Mutating a minibinder against a bacterial toxin

The target was a toxin from Deltaproteobacteria.

Target sequence: MEFEWDSEKSRFNKIKHDVSFEEAIAVWENIHMEVRNLAHSEDTEKRSATMGWIGKKLYVVIWTKRKNKIRIISVRRAREREEAIFFKKVQE

Starting binder sequence: SKASALVSFVEFALLAFADDDETLKKAENIIKEIKKAVKSLEASGESYETMKSSVVKILERKGYDPEGLEVDVSGLKLQ

The predicted pose of the binder on its target:
């Protein structure tokens, strides 16, 4: 699995959300929930979302597929409602 | 059920991509419509394929392109 990203966006993400895109790779290292290839009709590119662990906290990574790479677009803490979905599906 | 799982993943996607209050409200309404449709079809004994088709049609009507949509729970196999 190969990753790419804009280095300035990763730096701003670290400032805003206290997590860099390199740290976000951890969401794929353990059990995670993923939806791939959804787009609004106005979008030119399909997006995917992965929710998983970075340390002891749940995060949501927004990404798109570029050839054989995952391009990370953003990462943030999971919202409370998203966490509830995760625990229901992962723990069932 | 497989239908319940599909709905949960679609709910997550719609919430995850919503980045302001207006978009979040639209996502909530779509989620409610999807849940209502699936619940009704499931109560009527319809197949998973029929319920999945209904979810896809709702998403398309609401301006989404779900072609190639995939959902899963995975772990550790990526490392």
């Amino acid at each position: 699995m190969e990753f790419e990203w804009d280095s300035e966006k990763s730096r701003f993400n670290k400032i805003k959300h206290d997590v860099s895109f390199e740290e976000a790779i951890a969401v794929w290292e353990n059990i995670h929930m993923e939806v791939r290839n959804l787009a609004h009709s106005e979008d030119t590119e399909k997006r995917s979302a992965t929710m998983g662990w970075i340390g002891k906290k749940l995060y949501v990574v927004i990404w798109t597929k570029r050839k054989n790479k995952i391009r990370i677009i953003s990462v943030r803490r999971a919202r409370e409602r998203e966490e509830a979905i995760f625990f229901k599906k992962v723990q069932e | 059920s497989k239908a319940s799982a599909l709905v949960s993943f679609v709910e997550f996607a719609l919430l995850a991509f919503a980045d302001d209050d207006e978009t979040l409200k639209k996502a909530e309404n779509i989620i409610k419509e999807i849940k209502k449709a699936v619940k009704s079809l499931e109560a009527s004994g319809e197949s998973y394929e029929t319920m999945k088709s209904s979810v896809v049609k709702i998403l398309e009507r609401k301006g989404y392109d779900p072609e190639g949509l995939e959902v899963d729970v995975s772990g550790l196999k990526l490392q």

All structures and binding outcomes described here were predicted by computation, and none was measured experimentally.

The first step changed Ala16 to Lys in the binder's first helix, where the alanine lightly touched target residues including Ala49, Val60, Ile62 and Arg76. The mutation rendered the binder far less potent in the prediction, and the starting design remained the parent. No reliable pose emerged. A long, positive side chain probably could not fit this partly hydrophobic site beside an arginine.

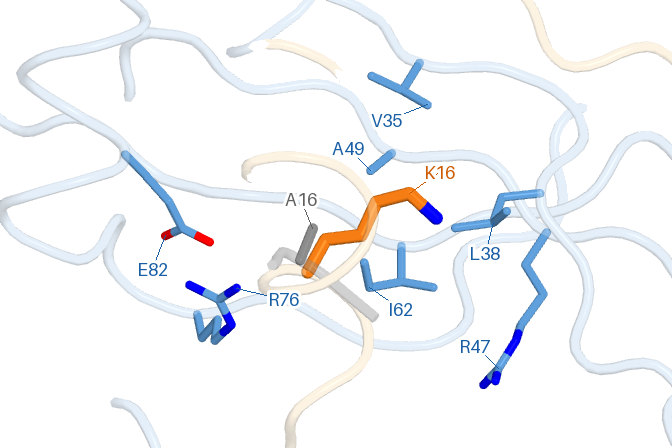
Ala16 to Lys near target Ala49, Ile62 and Arg76, with the old side chain gray, the new one orange and target residues blue. In every panel, a dashed line is a polar contact in that particular model; the text goes by what most predictions agree on, which may be fewer bonds.

The second step changed Glu70 to Lys. This loop glutamate had packed against target Arg36, forming a salt bridge and a backbone hydrogen bond. Following the mutation, the target was predicted to be bound about as well as by the parent, which was retained. The lysine found no stable partner, but new contacts, including binder Leu76 with target Met33, may have compensated.

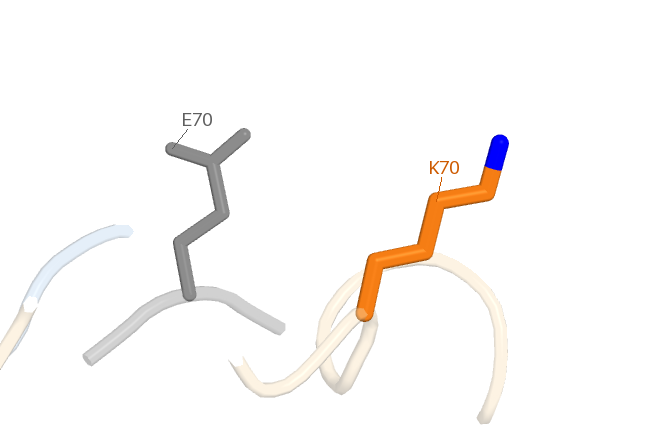
Glu70 to Lys, with the old binder superimposed on the new pose and no target residue near enough to show.

The third step changed Ala18 to Phe, just beyond the first helix, where the backbone hydrogen-bonded to target Arg79. The prediction was a worse binder. The hydrogen bond survived, but the ring added no packing, and binder Ser8 lost contact with target Lys89.

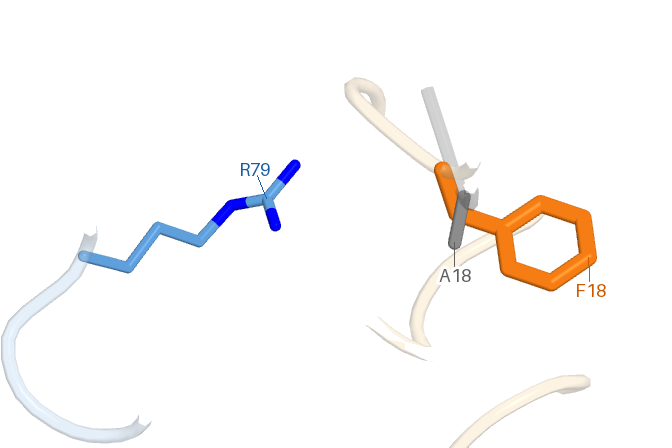
Ala18 to Phe beside target Arg79.

The fourth step combined Ala16 to Asn with Leu78 to Glu. The alanine had rested lightly near target Ile62 and Arg76, while the leucine had no lasting contact. Against the parent, predicted binding was much weaker. Asn16 packed on Ile62 and hydrogen-bonded to Arg76, and Glu78 remained free, but binder Phe17 slipped off target Ser48 and Ala49. Crowding at position 16 was a plausible cause, although the mutations were not separated.

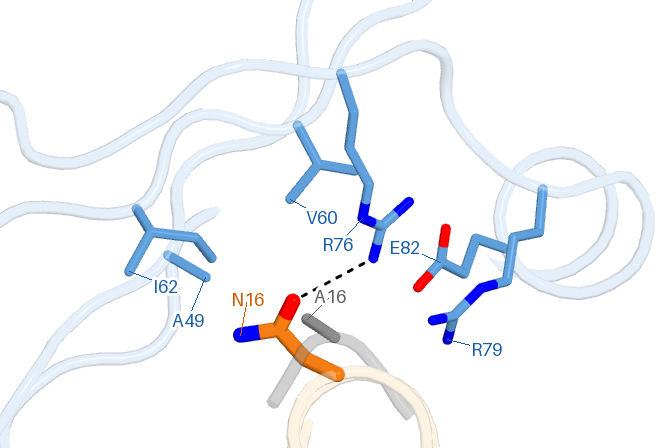
Ala16 to Asn among target Val60, Ile62 and Arg76.

The fifth step changed Ala18 to Trp, again at the backbone link to target Arg79. The predicted change in binding was a decrease. The link persisted, and the larger ring, like phenylalanine, gained nothing in return for its bulk.

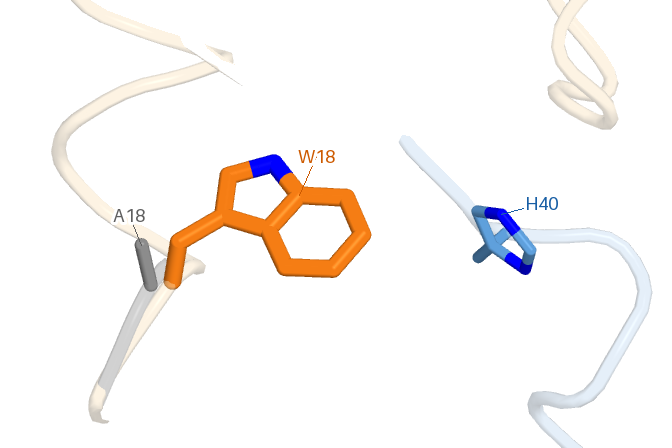
Ala18 to Trp near target His40.

The sixth step paired Phe12 to Leu with Phe17 to Leu. Phe12 had packed on target Met33, Val35, Ala49, Met51, Val60 and Ile85, and Phe17 on target Leu38, Arg47, Ser48, Ala49 and Ile62. The resulting design was predicted to bind far more loosely than the parent. Leu12 touched Glu82 but no longer reached Val35, Ala49 or Val60, and Leu17 kept only Leu38 and Arg47. The smaller side chains apparently left this largely hydrophobic surface underfilled.

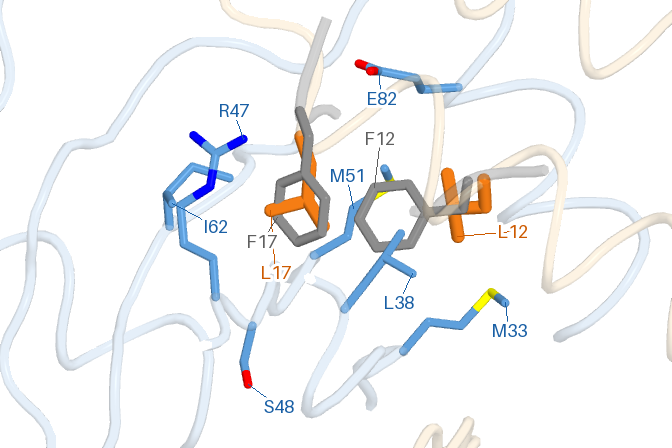
Phe12 to Leu and Phe17 to Leu against target Met33, Leu38, Arg47 and Met51.

The seventh step changed Ala18 to Ile, at the residue whose backbone held target Arg79. This rendered the binder less potent in the model. The hydrogen bond remained, but the pose shifted, separating binder Phe9 from target Met33 and binder Leu15 from target Glu82. A branched side chain seemed no more useful here than a ring.

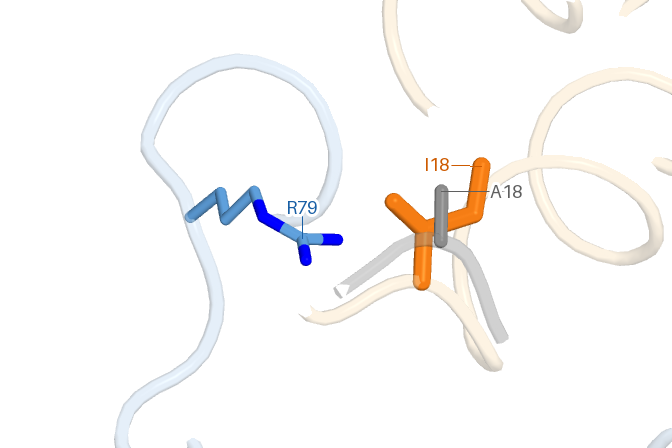
Ala18 to Ile beside target Arg79.

The eighth step combined Leu69 to Ser with Leu78 to Met. Leu69 had grazed the target from Val35 to Leu38, and Leu78 had no stable partner. Following these mutations, the target was expected to be bound about as well as before, and the parent stayed. Ser69 packed on target Leu38, while Met78 brushed target Ile31. Neither leucine appeared essential.

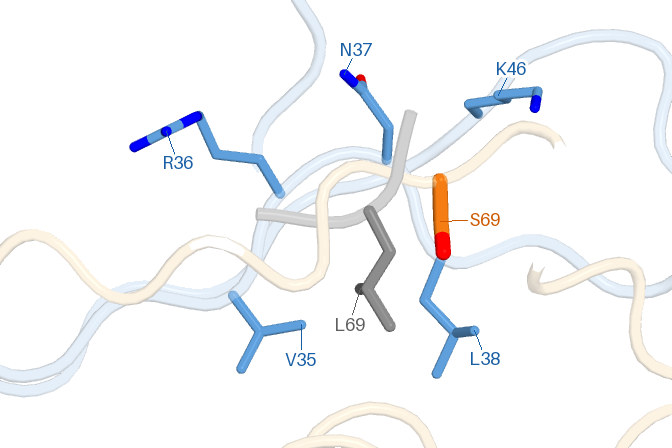
Leu69 to Ser alongside target Val35, Arg36, Asn37 and Leu38.

The ninth step changed Ala18 to Arg, where only the backbone had engaged target Arg79. The prediction was a poorer binder. The contacts were unchanged and did not explain the loss. Since aromatic, branched and charged replacements had all fared worse, small size probably mattered here.

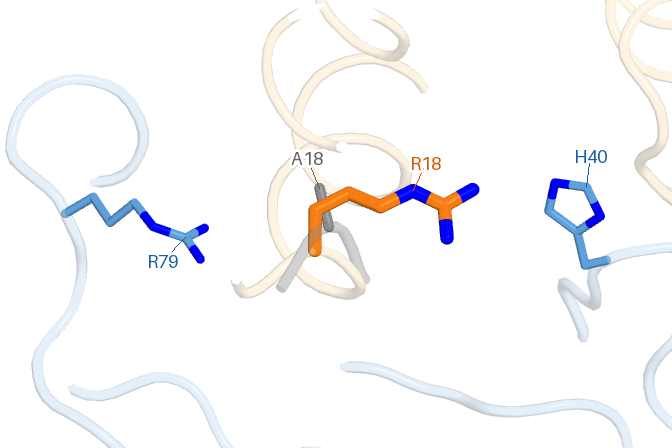
Ala18 to Arg near target His40 and Arg79.

The tenth step changed Phe12 to Ile, removing the ring from the hydrophobic patch around target Met33, Met51 and Val60. Compared with the parent, modelled binding was weaker. Isoleucine kept Met33, Met51 and Ile85 and touched Glu82, but lost Val35, Ala49 and Val60, just as leucine had. Hydrophobicity was evidently insufficient without the reach of the ring.

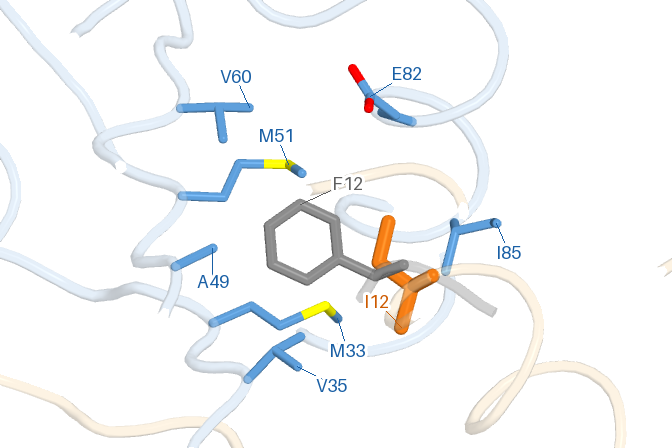
Phe12 to Ile among target Met33, Val35, Met51, Val60 and Ile85.

The eleventh step joined Phe12 to Asn with Ala16 to Gly. The phenylalanine had filled the target's hydrophobic patch, with the alanine at its edge. Predicted binding showed a large decrease, and no dependable pose was found. Asparagine is poorly suited to nonpolar surfaces and glycine tends to destabilize helices, so either could have contributed.

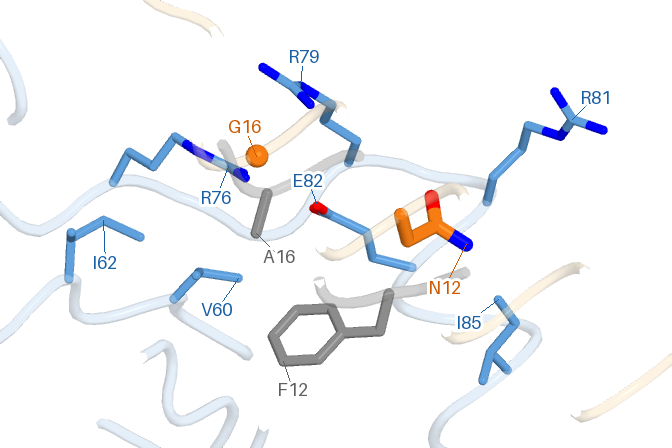
Phe12 to Asn and Ala16 to Gly near target Val60, Ile62, Arg76 and Ile85.

The twelfth step changed Asp65 to Lys in the binder's first strand. The aspartate had paired through its backbone with target Ala39 and formed a salt bridge with target Lys46. The mutant was predicted to be a tighter binder and became the parent. Lys65 kept the backbone bond and packed on target Ala39 and Ser41, while binder Val73 gained contact with target Val90. This packing may have outweighed the lost salt bridge, since exposed ion pairs often contribute little.

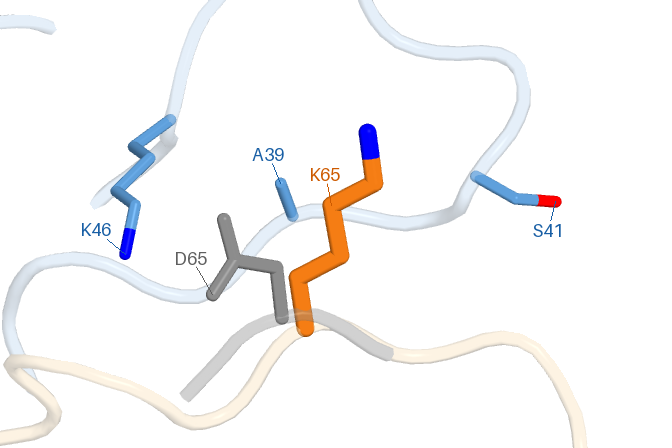
Asp65 to Lys beside target Ala39, Ser41 and Lys46.

The thirteenth step changed Gly63 to Asp, in a loop joined to target Ser41 by a backbone hydrogen bond. The mutation rendered the binder less potent by prediction, and the Lys65 parent was kept. Aspartate preserved the bond, added another to Ser41 and packed on target His40. These gains did not explain the result; the loop may have needed glycine's conformational freedom.

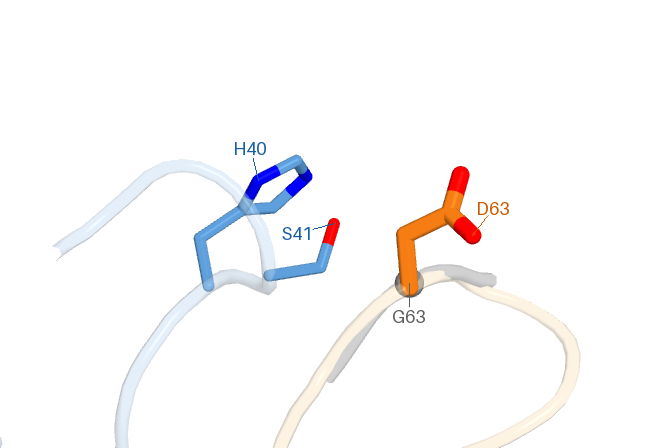
Gly63 to Asp beside target His40 and Ser41.

The fourteenth step combined Leu69 to Tyr with Ser74 to Lys. The leucine had lightly touched the target around Leu38, and the serine, in the second strand, had packed and hydrogen-bonded with target His32. Following the mutations, the target was predicted to be bound worse than by the parent. Tyr69 packed on Leu38, but Lys74 lost its hold on His32, and the loop between the strands lost hydrogen bonds to target Asn37 and Lys46. Frayed strand pairing was a likely cause, though neither mutation was tested alone.

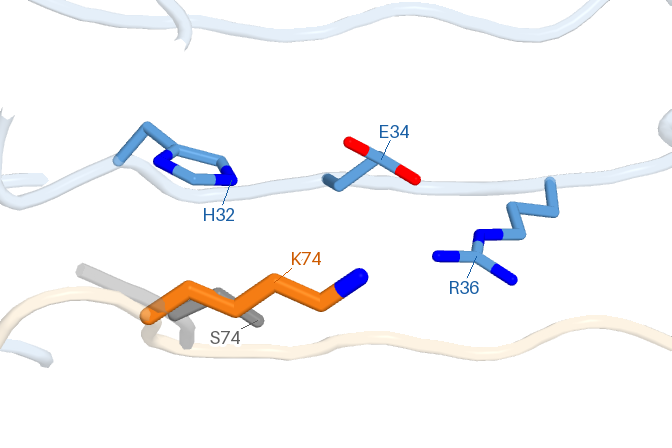
Ser74 to Lys near target His32, Glu34 and Arg36.

The fifteenth step paired Glu11 to Asp with Glu67 to Phe. Glu11 had formed a salt bridge with target Arg81 and packed on target Ile85, while Glu67 had a backbone hydrogen bond to target Lys46. The prediction was a much worse binder. Asp11 kept both interactions, whereas Phe67 lost the bond and only skimmed target Asn37 and Lys46. An exposed ring replacing an acid near a lysine may have been costly, but the shorter Asp11 could also have contributed.

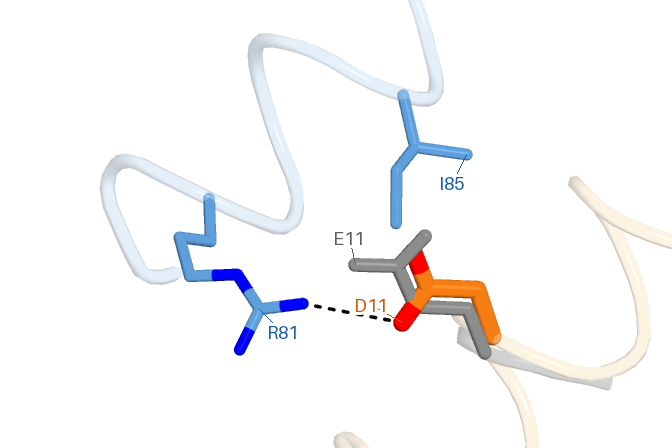
Glu11 to Asp beside target Arg81 and Ile85.

The sixteenth step changed Lys65 to Ile, replacing the side chain that lay against target Ala39 and Ser41. Relative to the parent, predicted binding was weaker. Isoleucine retained the backbone bond and the Ser41 contact but no longer packed on Ala39. Like aspartate, it may have been too short to lie along both residues.

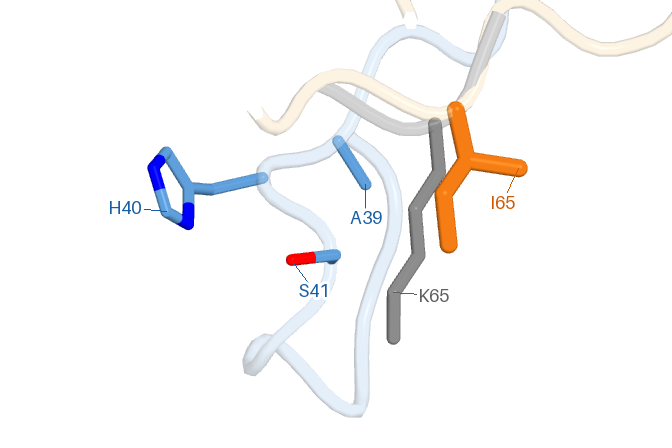
Lys65 to Ile near target Ala39, His40 and Ser41.

The seventeenth step combined Glu11 to Gln with Gly63 to Glu. The old residues had supplied the salt bridge to target Arg81 and the backbone bond to target Ser41, respectively. Computed binding decreased. Gln11 still packed on target Ile85 but lost the salt bridge, and Glu63, despite an added hydrogen bond to Ser41, brought its negative charge near target Glu42. Either electrostatic change could have been responsible, as could the loss of glycine.

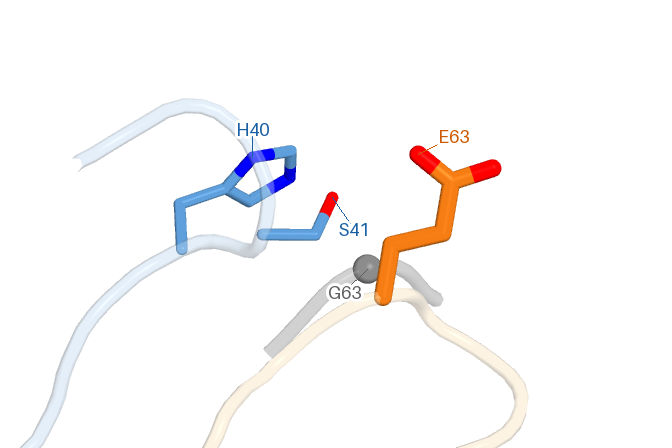
Gly63 to Glu beside target His40 and Ser41.

The eighteenth step joined Gly68 to Asp with Asp72 to Tyr. Gly68 had hydrogen-bonded through its backbone to target Asn37. Asp72 had formed a salt bridge with target Arg36 and a backbone bond with target Glu34, whose like charge lay close by. The resulting design was predicted to bind more tightly than the parent and replaced it. Asp68 made no lasting contact, while Tyr72 kept the backbone bond and packed on Arg36. Elsewhere, binder Ser4 gained a hydrogen bond to target Lys88, and binder Pro66 packed on target Leu38. Relief of charge repulsion and an aromatic contact with arginine offered a plausible explanation, although the credit could not be divided between the mutations.

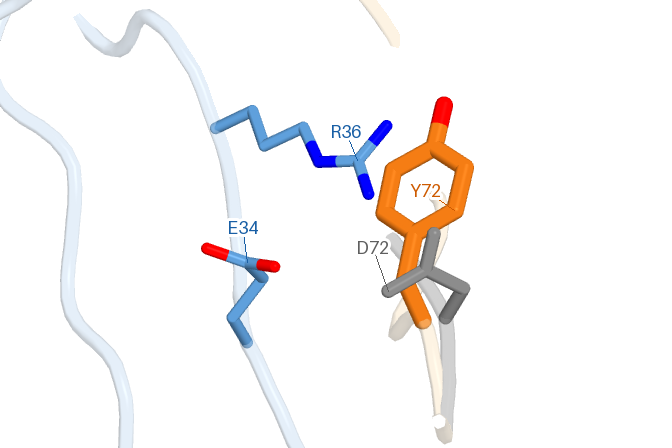
Asp72 to Tyr beside target Glu34 and Arg36.

This design was the best overall, carrying Asp65 to Lys, Gly68 to Asp and Asp72 to Tyr. It was predicted to bind far better than the starting design, with a confidently modelled interface.

Final binder sequence: SKASALVSFVEFALLAFADDDETLKKAENIIKEIKKAVKSLEASGESYETMKSSVVKILERKGYKPEDLEVYVSGLKLQ

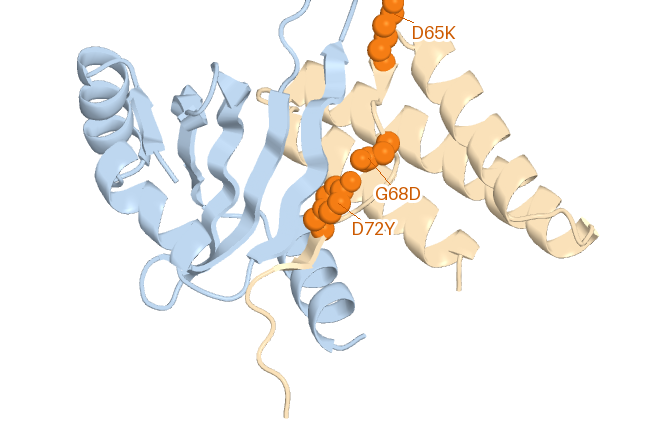
The final complex, with the target pale blue, the binder pale orange and the mutated side chains as orange spheres.

Against this target, the predictions favored aromatic anchors in the binder's first helix: Phe12 on the patch around target Met33, Met51 and Val60, and Phe17 on target Leu38, Ala49 and Ile62. They favored small alanines at binder positions 16 and 18, and keeping Glu11 opposite target Arg81. Along the binder's strands and loops, they favored backbone hydrogen bonds from Gly63, Lys65, Tyr72 and Ser74 to target Ser41, Ala39, Glu34 and His32, respectively. A long lysine suited position 65, and a neutral aromatic residue suited position 72, at least in company with Asp68. The changes they disfavored were shrinking the anchors, enlarging positions 16 or 18, placing an acid at position 63 and loosening the strand pairing.